# Binder variants against bis(5'-nucleosyl)-tetraphosphatase (symmetrical)

Target: MNREEALACVKEQLTEHRYIHTIGVTDTAVILAGRFGADPKKAEMAAIFHDYAKFRPKEEMKQIIVREKMPAELLDYNAELWHAPVGAYLAEKEAGITDPEILDAIRYHTSGRPGMTLLDKVIYVADYIEPGRHFPGVEEVRRLAETDLNEALIQAMKNTMIFLMKKNQPVFPETFATYNWLVSQN

Starting minibinder: MTADQLIDELEKYQELFIATKSKKAKKKFLKYFKEYKKVIKNVNHIEPYDLQYLFKEFKKFIEEYLR

Backbone model:
């Protein structure tokens, strides 16, 4: 499946705003893949499909989480976290994406995971820094991503966790585990 | 409606109002802004800064161009 075929496939699943974001993530992911040594074609495909399930009904996503025995703790957190693992499942079943590296980069693009692959890191950071992002702290992550993918990822996760904590919102445990894993590698 | 669907509608009617100064476009924008404000009140575990950034930008548009 080439880029144009993949984009046509996901366009049917996305709002215009989310589709424009998807293009931004795709272009950024290809740049980061080239910069840091990930496969640019895998980065392109993972980025195109990363929000594939974003607009599926909550009840459909919940049924998939239960039926496919995904981590049950997802159900205790905001449904906005559900689309990543559900999206990996649906990209495989509906779009025929079979590369486990691509599927894992989709599956963990919102939460992270301990042991993130280079591709996982590229997709997470691309989603955070794509040119359409206009929030405080994004420019520092963009600057870090010019030379150090891990530092960019650490800063992006830190910013996200601090934002949630300031609003007294729960932080998904895997995100904390990912942060701890990243900073402990040195 | 989801936050992303409301963003689509808000941007559509913002562009239409800028192009035409239509009272209908103004009315639609304000309707969808009211709904957007409600939807983002309970933002948990999502792109938190983007939704709040867009809220501030849409509010600024109201204050500068619709009042």
């Amino acid at each position: 499946m080439n880029r144009e075929e993949a984009l046509a496939c996901v366009k049917e699943q996305l709002t215009e705003h989310r589709y424009i974001h998807t293009i931004g993530v795709t272009d950024t992911a290809v740049i980061l893949a080239g910069r840091f040594g990930a496969d640019p074609k895998k980065a392109e495909m993972a980025a195109i499909f990363h929000d594939y399930a974003k607009f599926r009904p909550k009840e459909e996503m919940k049924q998939i989480i239960v039926r496919e025995k995904m981590p049950a703790e997802l159900l205790d957190y905001n449904a906005e976290l559900w689309h990543a693992p559900v999206g990996a499942y649906l990209a495989e079943k509906e779009a025929g994406i079979t590369d486990p590296e691509i599927l894992d980069a989709i599956r963990y693009h919102t939460s992270g995971r301990p042991g993130m692959t280079l591709l996982d890191k590229v997709i997470y950071v691309a989603d955070y820094i794509e040119p359409g992002r206009h929030f405080p702290g994004v420019e520092e992550v963009r600057r870090l991503a010019e030379t150090d993918l891990n530092e960019a990822l650490i800063q992006a996760m830190k910013n996200t966790m601090i934002f949630l904590m300031k609003k007294n919102q729960p932080v998904f445990p895997e995100t904390f585990a990912t942060y701890n894993w990243l900073v402990s590698q040195n | 409606m989801t936050a992303d669907q409301l963003i689509d509608e808000l941007e559509k009617y913002q562009e239409l109002f800028i192009a035409t100064k239509s009272k209908k476009a103004k009315k639609k924008f304000l309707k969808y802004f009211k709904e957007y404000k409600k939807v983002i009140k309970n933002v948990n575990h999502i792109e938190p800064y983007d939704l709040q950034y867009l809220f501030k930008e849409f509010k600024k548009f109201i204050e500068e161009y619709l009042r």

All structures and effects here are computed, and none has been confirmed by experiment.

## Pro48 to Leu, Tyr49 to Arg, Leu54 to Pro

Q: Do these replacements give the target a stronger predicted partner than the starting design?

A: No, a weaker one. Neither design has a reliable pose, so contacts cannot explain it. Proline at 54 may disrupt the binder's third helix.

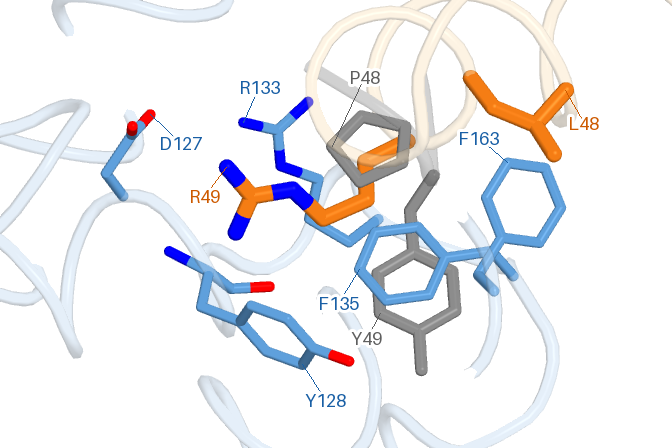
Pro48 to Leu and Tyr49 to Arg near target Tyr128 and Phe163, with the old binder overlaid on the new pose (old side chains gray, new orange, target blue). Only one of the repeated predictions is pictured each time, with dashes for its possible hydrogen bonds; the description keeps to bonds found in a majority of the models.

## Ile7 to Val, Ile46 to Leu, Tyr53 to Ala

Q: Is predicted binding preserved, improved or reduced?

A: Reduced. Positions 7 and 53, in the binder's first and third helices, lose nonpolar bulk, but the pose is too uncertain to assign a cause.

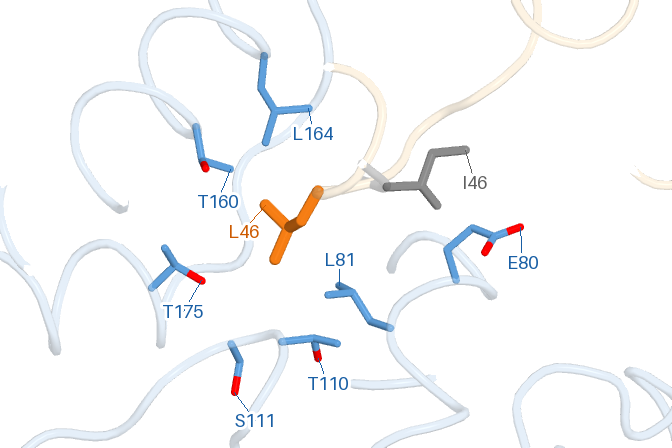
Ile46 to Leu near target Thr110 and Thr160.

## Asp8 to Tyr, Pro48 to Met, Tyr53 to Phe

Q: What does this set do to modelled binding?

A: It weakens it. All three helical replacements are more hydrophobic, yet no dependable pose emerges.

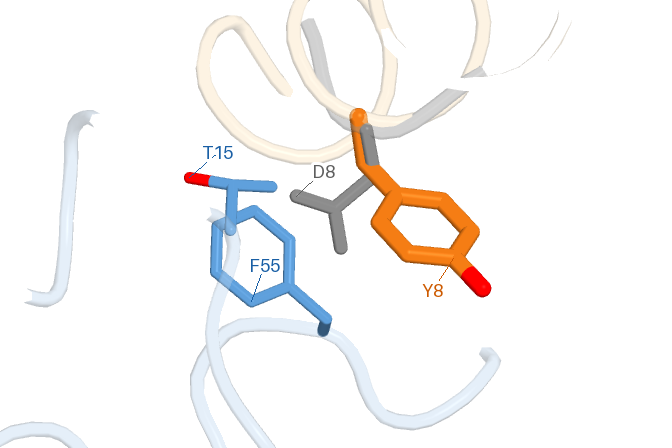
Asp8 to Tyr near target Thr15 and Phe55, with the old binder overlaid on the new pose.

## Asn44 to Ala, Glu47 to Phe, Tyr49 to Met

Q: Would this variant hurt the binder's predicted grip?

A: No, it should hold steady. Contacts do emerge: Ala44 meets target Asn78, Phe47 meets Asp127, Tyr128 and Arg133, and Met49 meets Tyr128, Phe135, Asn159 and Phe163. They bring no clear gain, so the starting design remains the current lead.

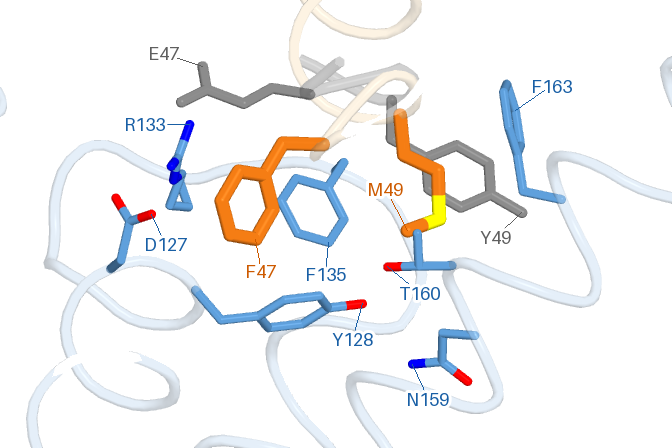
Glu47 to Phe and Tyr49 to Met near target Tyr128, Arg133 and Phe135.

## Asp4 to Tyr, His45 to Lys, Leu54 to Met

Q: Is this a stronger predicted partner than the current lead?

A: No, a weaker one. The first helix loses an acid and a loop gains a lysine, but no trustworthy pose shows what matters.

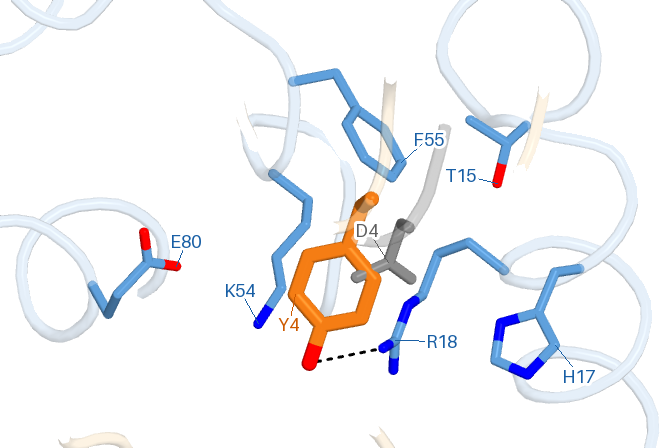
Asp4 to Tyr near target Arg18 and Phe55.

## Glu11 to Asn, Lys28 to Glu, Ile46 to Leu

Q: Is modelled binding preserved, improved or reduced?

A: Improved, and this variant becomes the current lead. The binder now settles with Leu46, in its third helix, against target Thr110 and Thr160, while Asn11 and Glu28 make no consistent contact. Leu46 also appeared in a weaker variant, so it cannot take sole credit.

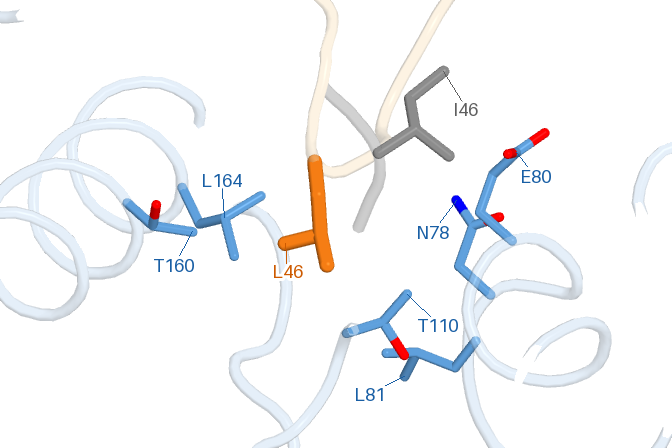
Ile46 to Leu near target Thr110 and Thr160.

## Asp4 to Tyr, Ile7 to Met, Leu46 to Tyr

Q: What do these replacements do to predicted binding?

A: They weaken it greatly, and the pose becomes unreliable. In the current lead, Asp4 pairs with target Arg18, Ile7 rests on His17, and Leu46 lies against the two threonines. Tyrosine cannot keep the salt bridge at 4 and may be too bulky at 46.

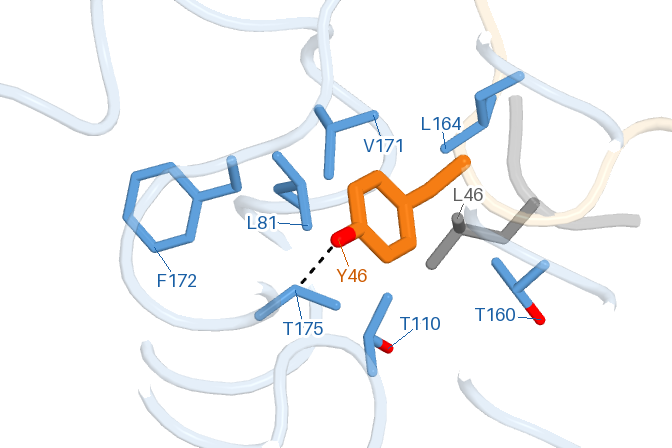
Leu46 to Tyr near target Thr110, Thr160 and Leu164.

## Asn44 to Asp, Asp50 to Glu, Tyr53 to Lys

Q: Would this variant hurt the modelled grip?

A: Yes, severely, leaving no credible pose. Before the change, Asn44 hydrogen-bonds to target Asn78 and Gln169, Asp50 binds Arg133 and the His134 backbone, and Tyr53 leans on His134. Glutamate keeps the charge at 50, but its extra length may spoil that geometry.

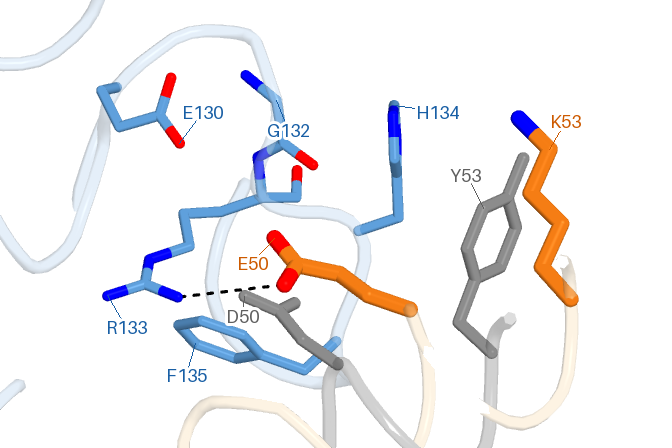
Asp50 to Glu and Tyr53 to Lys near target Arg133 and His134.

## Asp8 to Glu, Glu47 to Gln, Tyr53 to Glu

Q: Does the target gain a stronger predicted partner?

A: No, a far weaker one, with no settled pose. The lead's Asp8 hydrogen-bonds to the backbone of target Glu16 and His17, which may require a short side chain. Its Glu47 forms salt bridges with Arg18 and Arg133, which neutral glutamine cannot do.

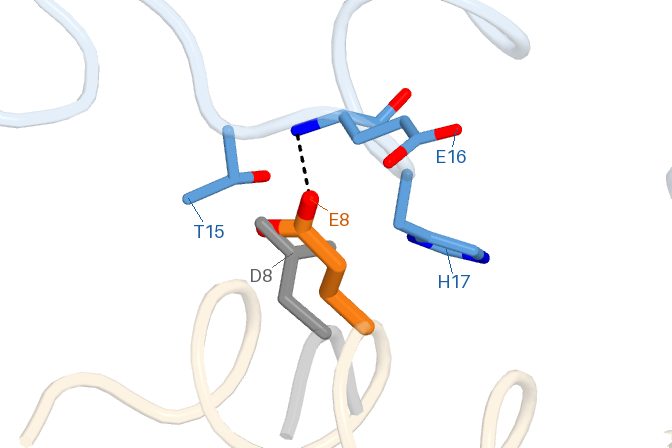
Asp8 to Glu near target Thr15, Glu16 and His17.

## Asp8 to Lys, Asn44 to Asp, Glu47 to Pro

Q: Is predicted binding preserved, improved or reduced?

A: Sharply reduced, and the pose is again uncertain. Lysine cannot accept Asp8's hydrogen bonds, and proline removes Glu47's charge and may distort the helix. Any of the three replacements could contribute.

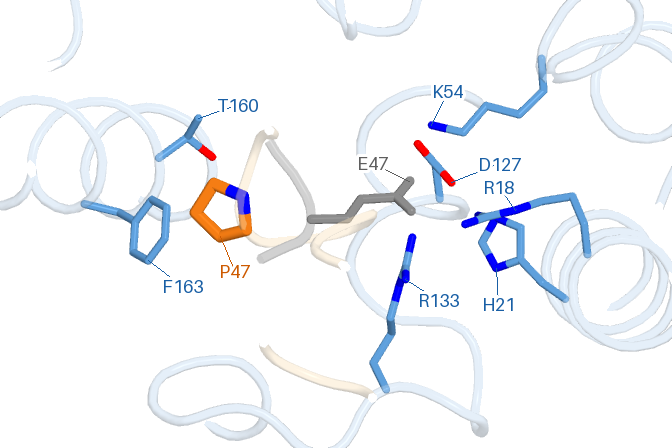
Glu47 to Pro near target Arg18 and Arg133.

## Thr2 to Asn, Leu46 to Ile, Tyr53 to Phe

Q: What does this set do to modelled binding?

A: Nothing notable, so the current lead stays. Asn2 sits more fully against target Phe55, and Ile46 trades the threonines for Phe135. Phe53 keeps the His134 contact, suggesting the tyrosine hydroxyl is dispensable.

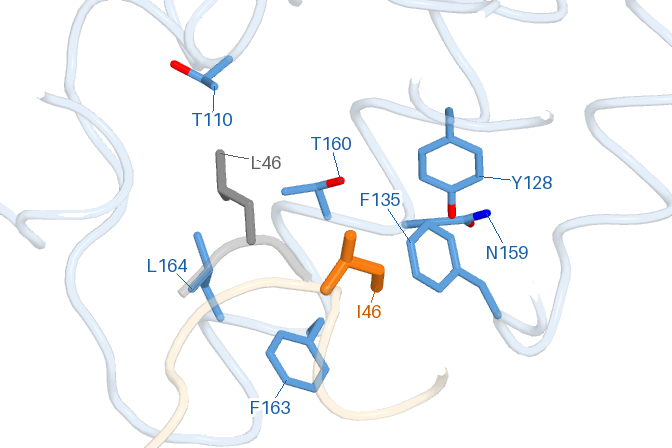
Leu46 to Ile near target Thr110, Phe135 and Thr160.

## Phe17 to Tyr, His45 to Ser, Pro48 to Val

Q: Would this variant hurt the predicted grip?

A: No, it would improve it greatly, making this the current lead. Binder Tyr17 has no consistent contact, and Val48 touches target Phe163 as proline did. Where His45 pressed on target Glu80, serine only grazes Glu80 and Phe163.

The unchanged Leu46 leaves Thr110 and gains Tyr128, Phe135 and Phe163. A smaller loop residue and the loss of proline may let it settle among these aromatic rings, though neither replacement is tested alone.

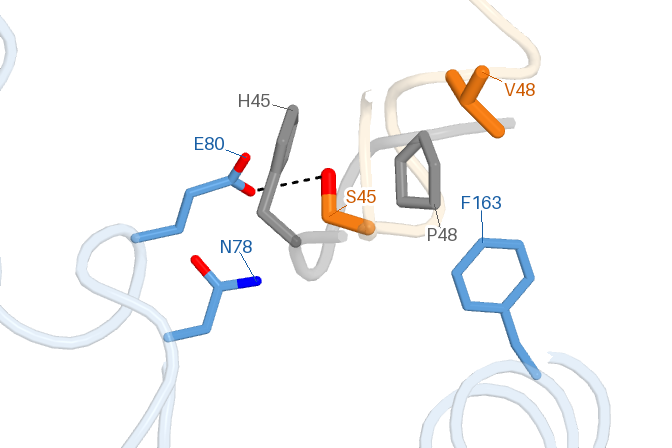
His45 to Ser and Pro48 to Val near target Glu80 and Phe163.

## Gln5 to Glu, Leu51 to Tyr, Tyr53 to Val

Q: Is this a stronger predicted partner than the current lead?

A: No, an equivalent one, and it is not kept. Glu5 still just brushes target Thr15, and Val53 retains His134. New hydrogen bonds, from Tyr51 to target Arg18 and from the binder's Val43 backbone to Lys167, yield no net benefit.

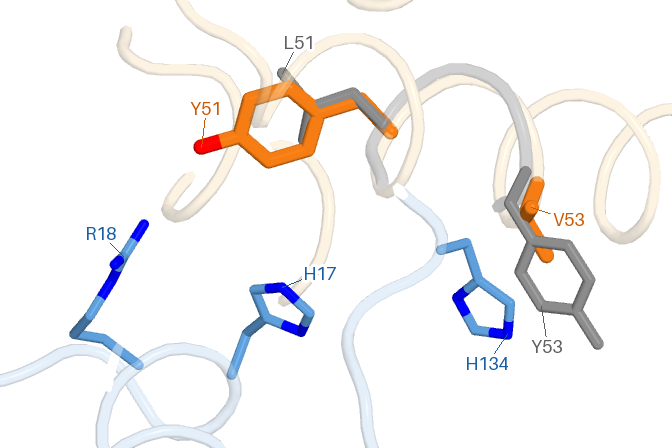
Leu51 to Tyr and Tyr53 to Val near target Arg18 and His134.

## Leu46 to Arg, Tyr49 to Arg, Tyr53 to Glu

Q: Is computed binding preserved, improved or reduced?

A: Greatly reduced. Arg46 gains a salt bridge to target Asp127 but loses all three aromatic neighbours. Arg49 keeps tyrosine's contacts with Phe135, Pro136 and Phe163, while Glu53 nearly loses His134. Charged groups probably suit this largely nonpolar surface poorly.

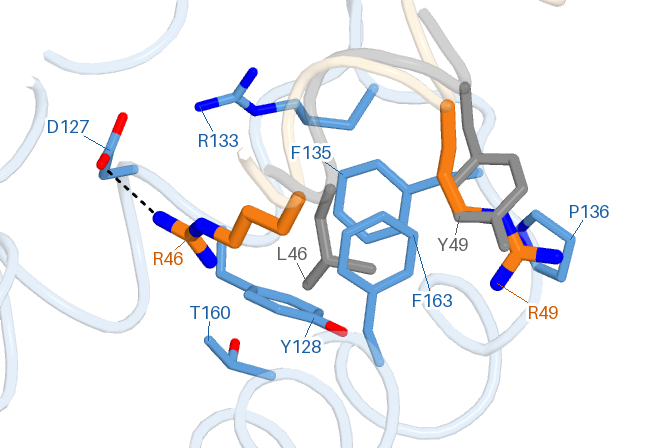
Leu46 to Arg and Tyr49 to Arg near target Asp127, Phe135 and Phe163.

## Asp8 to Asn, Ser45 to Gly, Leu54 to Phe

Q: What do these replacements do to predicted binding?

A: They weaken it greatly, although Phe54 makes fuller contact with target His17. Asn8 keeps the hydrogen bond to the His17 backbone but loses Thr15 and Glu16, perhaps because an amide has only one accepting oxygen. Gly45 makes serine's light contacts but may loosen the loop, where Asn44 slips off target Gln169.

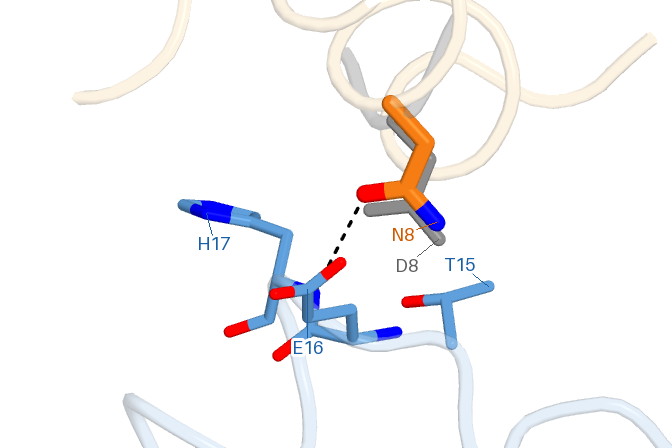
Asp8 to Asn near target Thr15, Glu16 and His17.

## Asp4 to Glu, Glu47 to Gln, Tyr49 to Trp

Q: Would this variant hurt the modelled grip?

A: Yes, it would weaken it. Glu4 keeps the salt bridge to target Arg18 and adds a hydrogen bond to Thr15, and Trp49 keeps tyrosine's partners. The likeliest cost is Gln47, which swaps salt bridges to Arg18 and Arg133 for a hydrogen bond to Arg18.

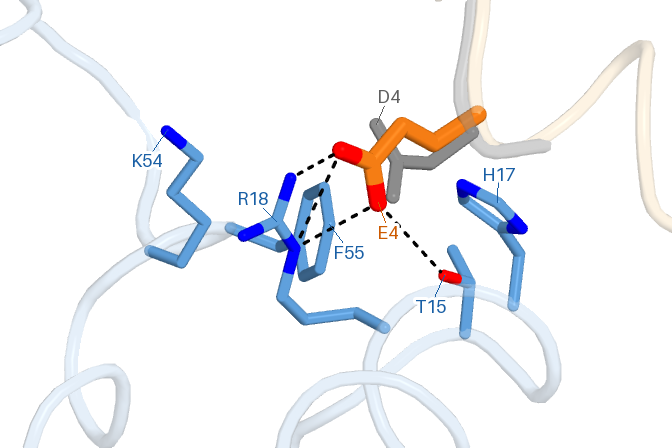
Asp4 to Glu near target Thr15, Arg18 and Phe55.

## Asn44 to Gln, Ser45 to Leu, Asp50 to Tyr

Q: Does the target gain a stronger predicted partner?

A: No, a far weaker one. Tyr50 touches target His17 and Arg133 but forfeits aspartate's salt bridge and its hydrogen bond to the His134 backbone. Gln44 moves from Lys167 and Gln169 to Asn78. Leu45 reaches Thr160 and Leu164, possibly displacing Leu46, which loses Thr160 and Phe163.

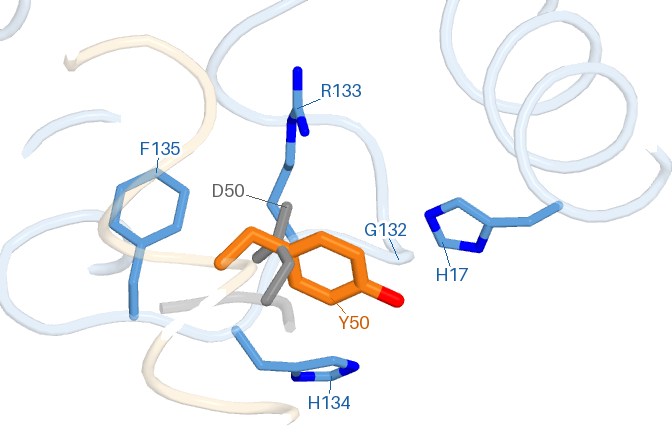
Asp50 to Tyr near target His17, Arg133 and His134.

## What the target wants

The best design carries Glu11 to Asn, Phe17 to Tyr, Lys28 to Glu, His45 to Ser, Ile46 to Leu and Pro48 to Val. It has a confident pose and is predicted to bind far better than the start.

Final sequence: MTADQLIDELNKYQELYIATKSKKAKKEFLKYFKEYKKVIKNVNSLEVYDLQYLFKEFKKFIEEYLR

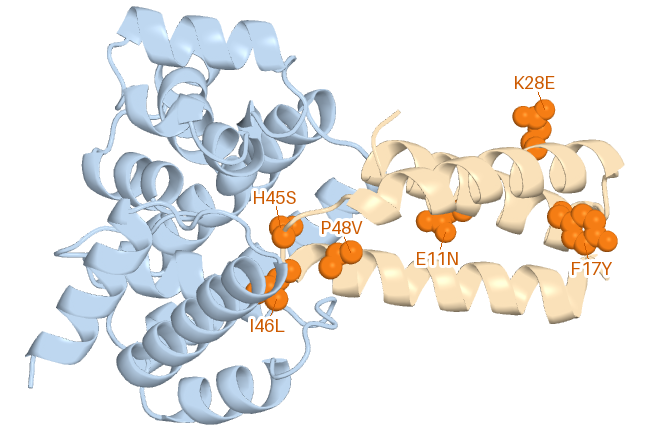
The final complex, with the target pale blue, the binder pale orange and the changed side chains as orange spheres.

The predictions favor nonpolar side chains on the binder's third helix: Leu46, Val48 and Tyr49 cover the patch formed by target Tyr128, Phe135, Pro136, Thr160 and Phe163. Target His134 appears to accept tyrosine, phenylalanine or valine at binder position 53.

Beside that patch, they favor acids: Asp4 for target Arg18, Glu47 for Arg18 and Arg133, Asp50 for Arg133 and the His134 backbone, and Asp8 for the Glu16 and His17 backbone. Binder Ile7 rests on target His17, and in the loop a small Ser45 follows Asn44, which meets target Lys167 and Gln169.

Because the replacements come in groups, individual roles remain inferences. The predictions argue against removing those acids, lengthening Asp8 or Asp50, putting charge at 46, 49 or 53, and adding proline to the third helix.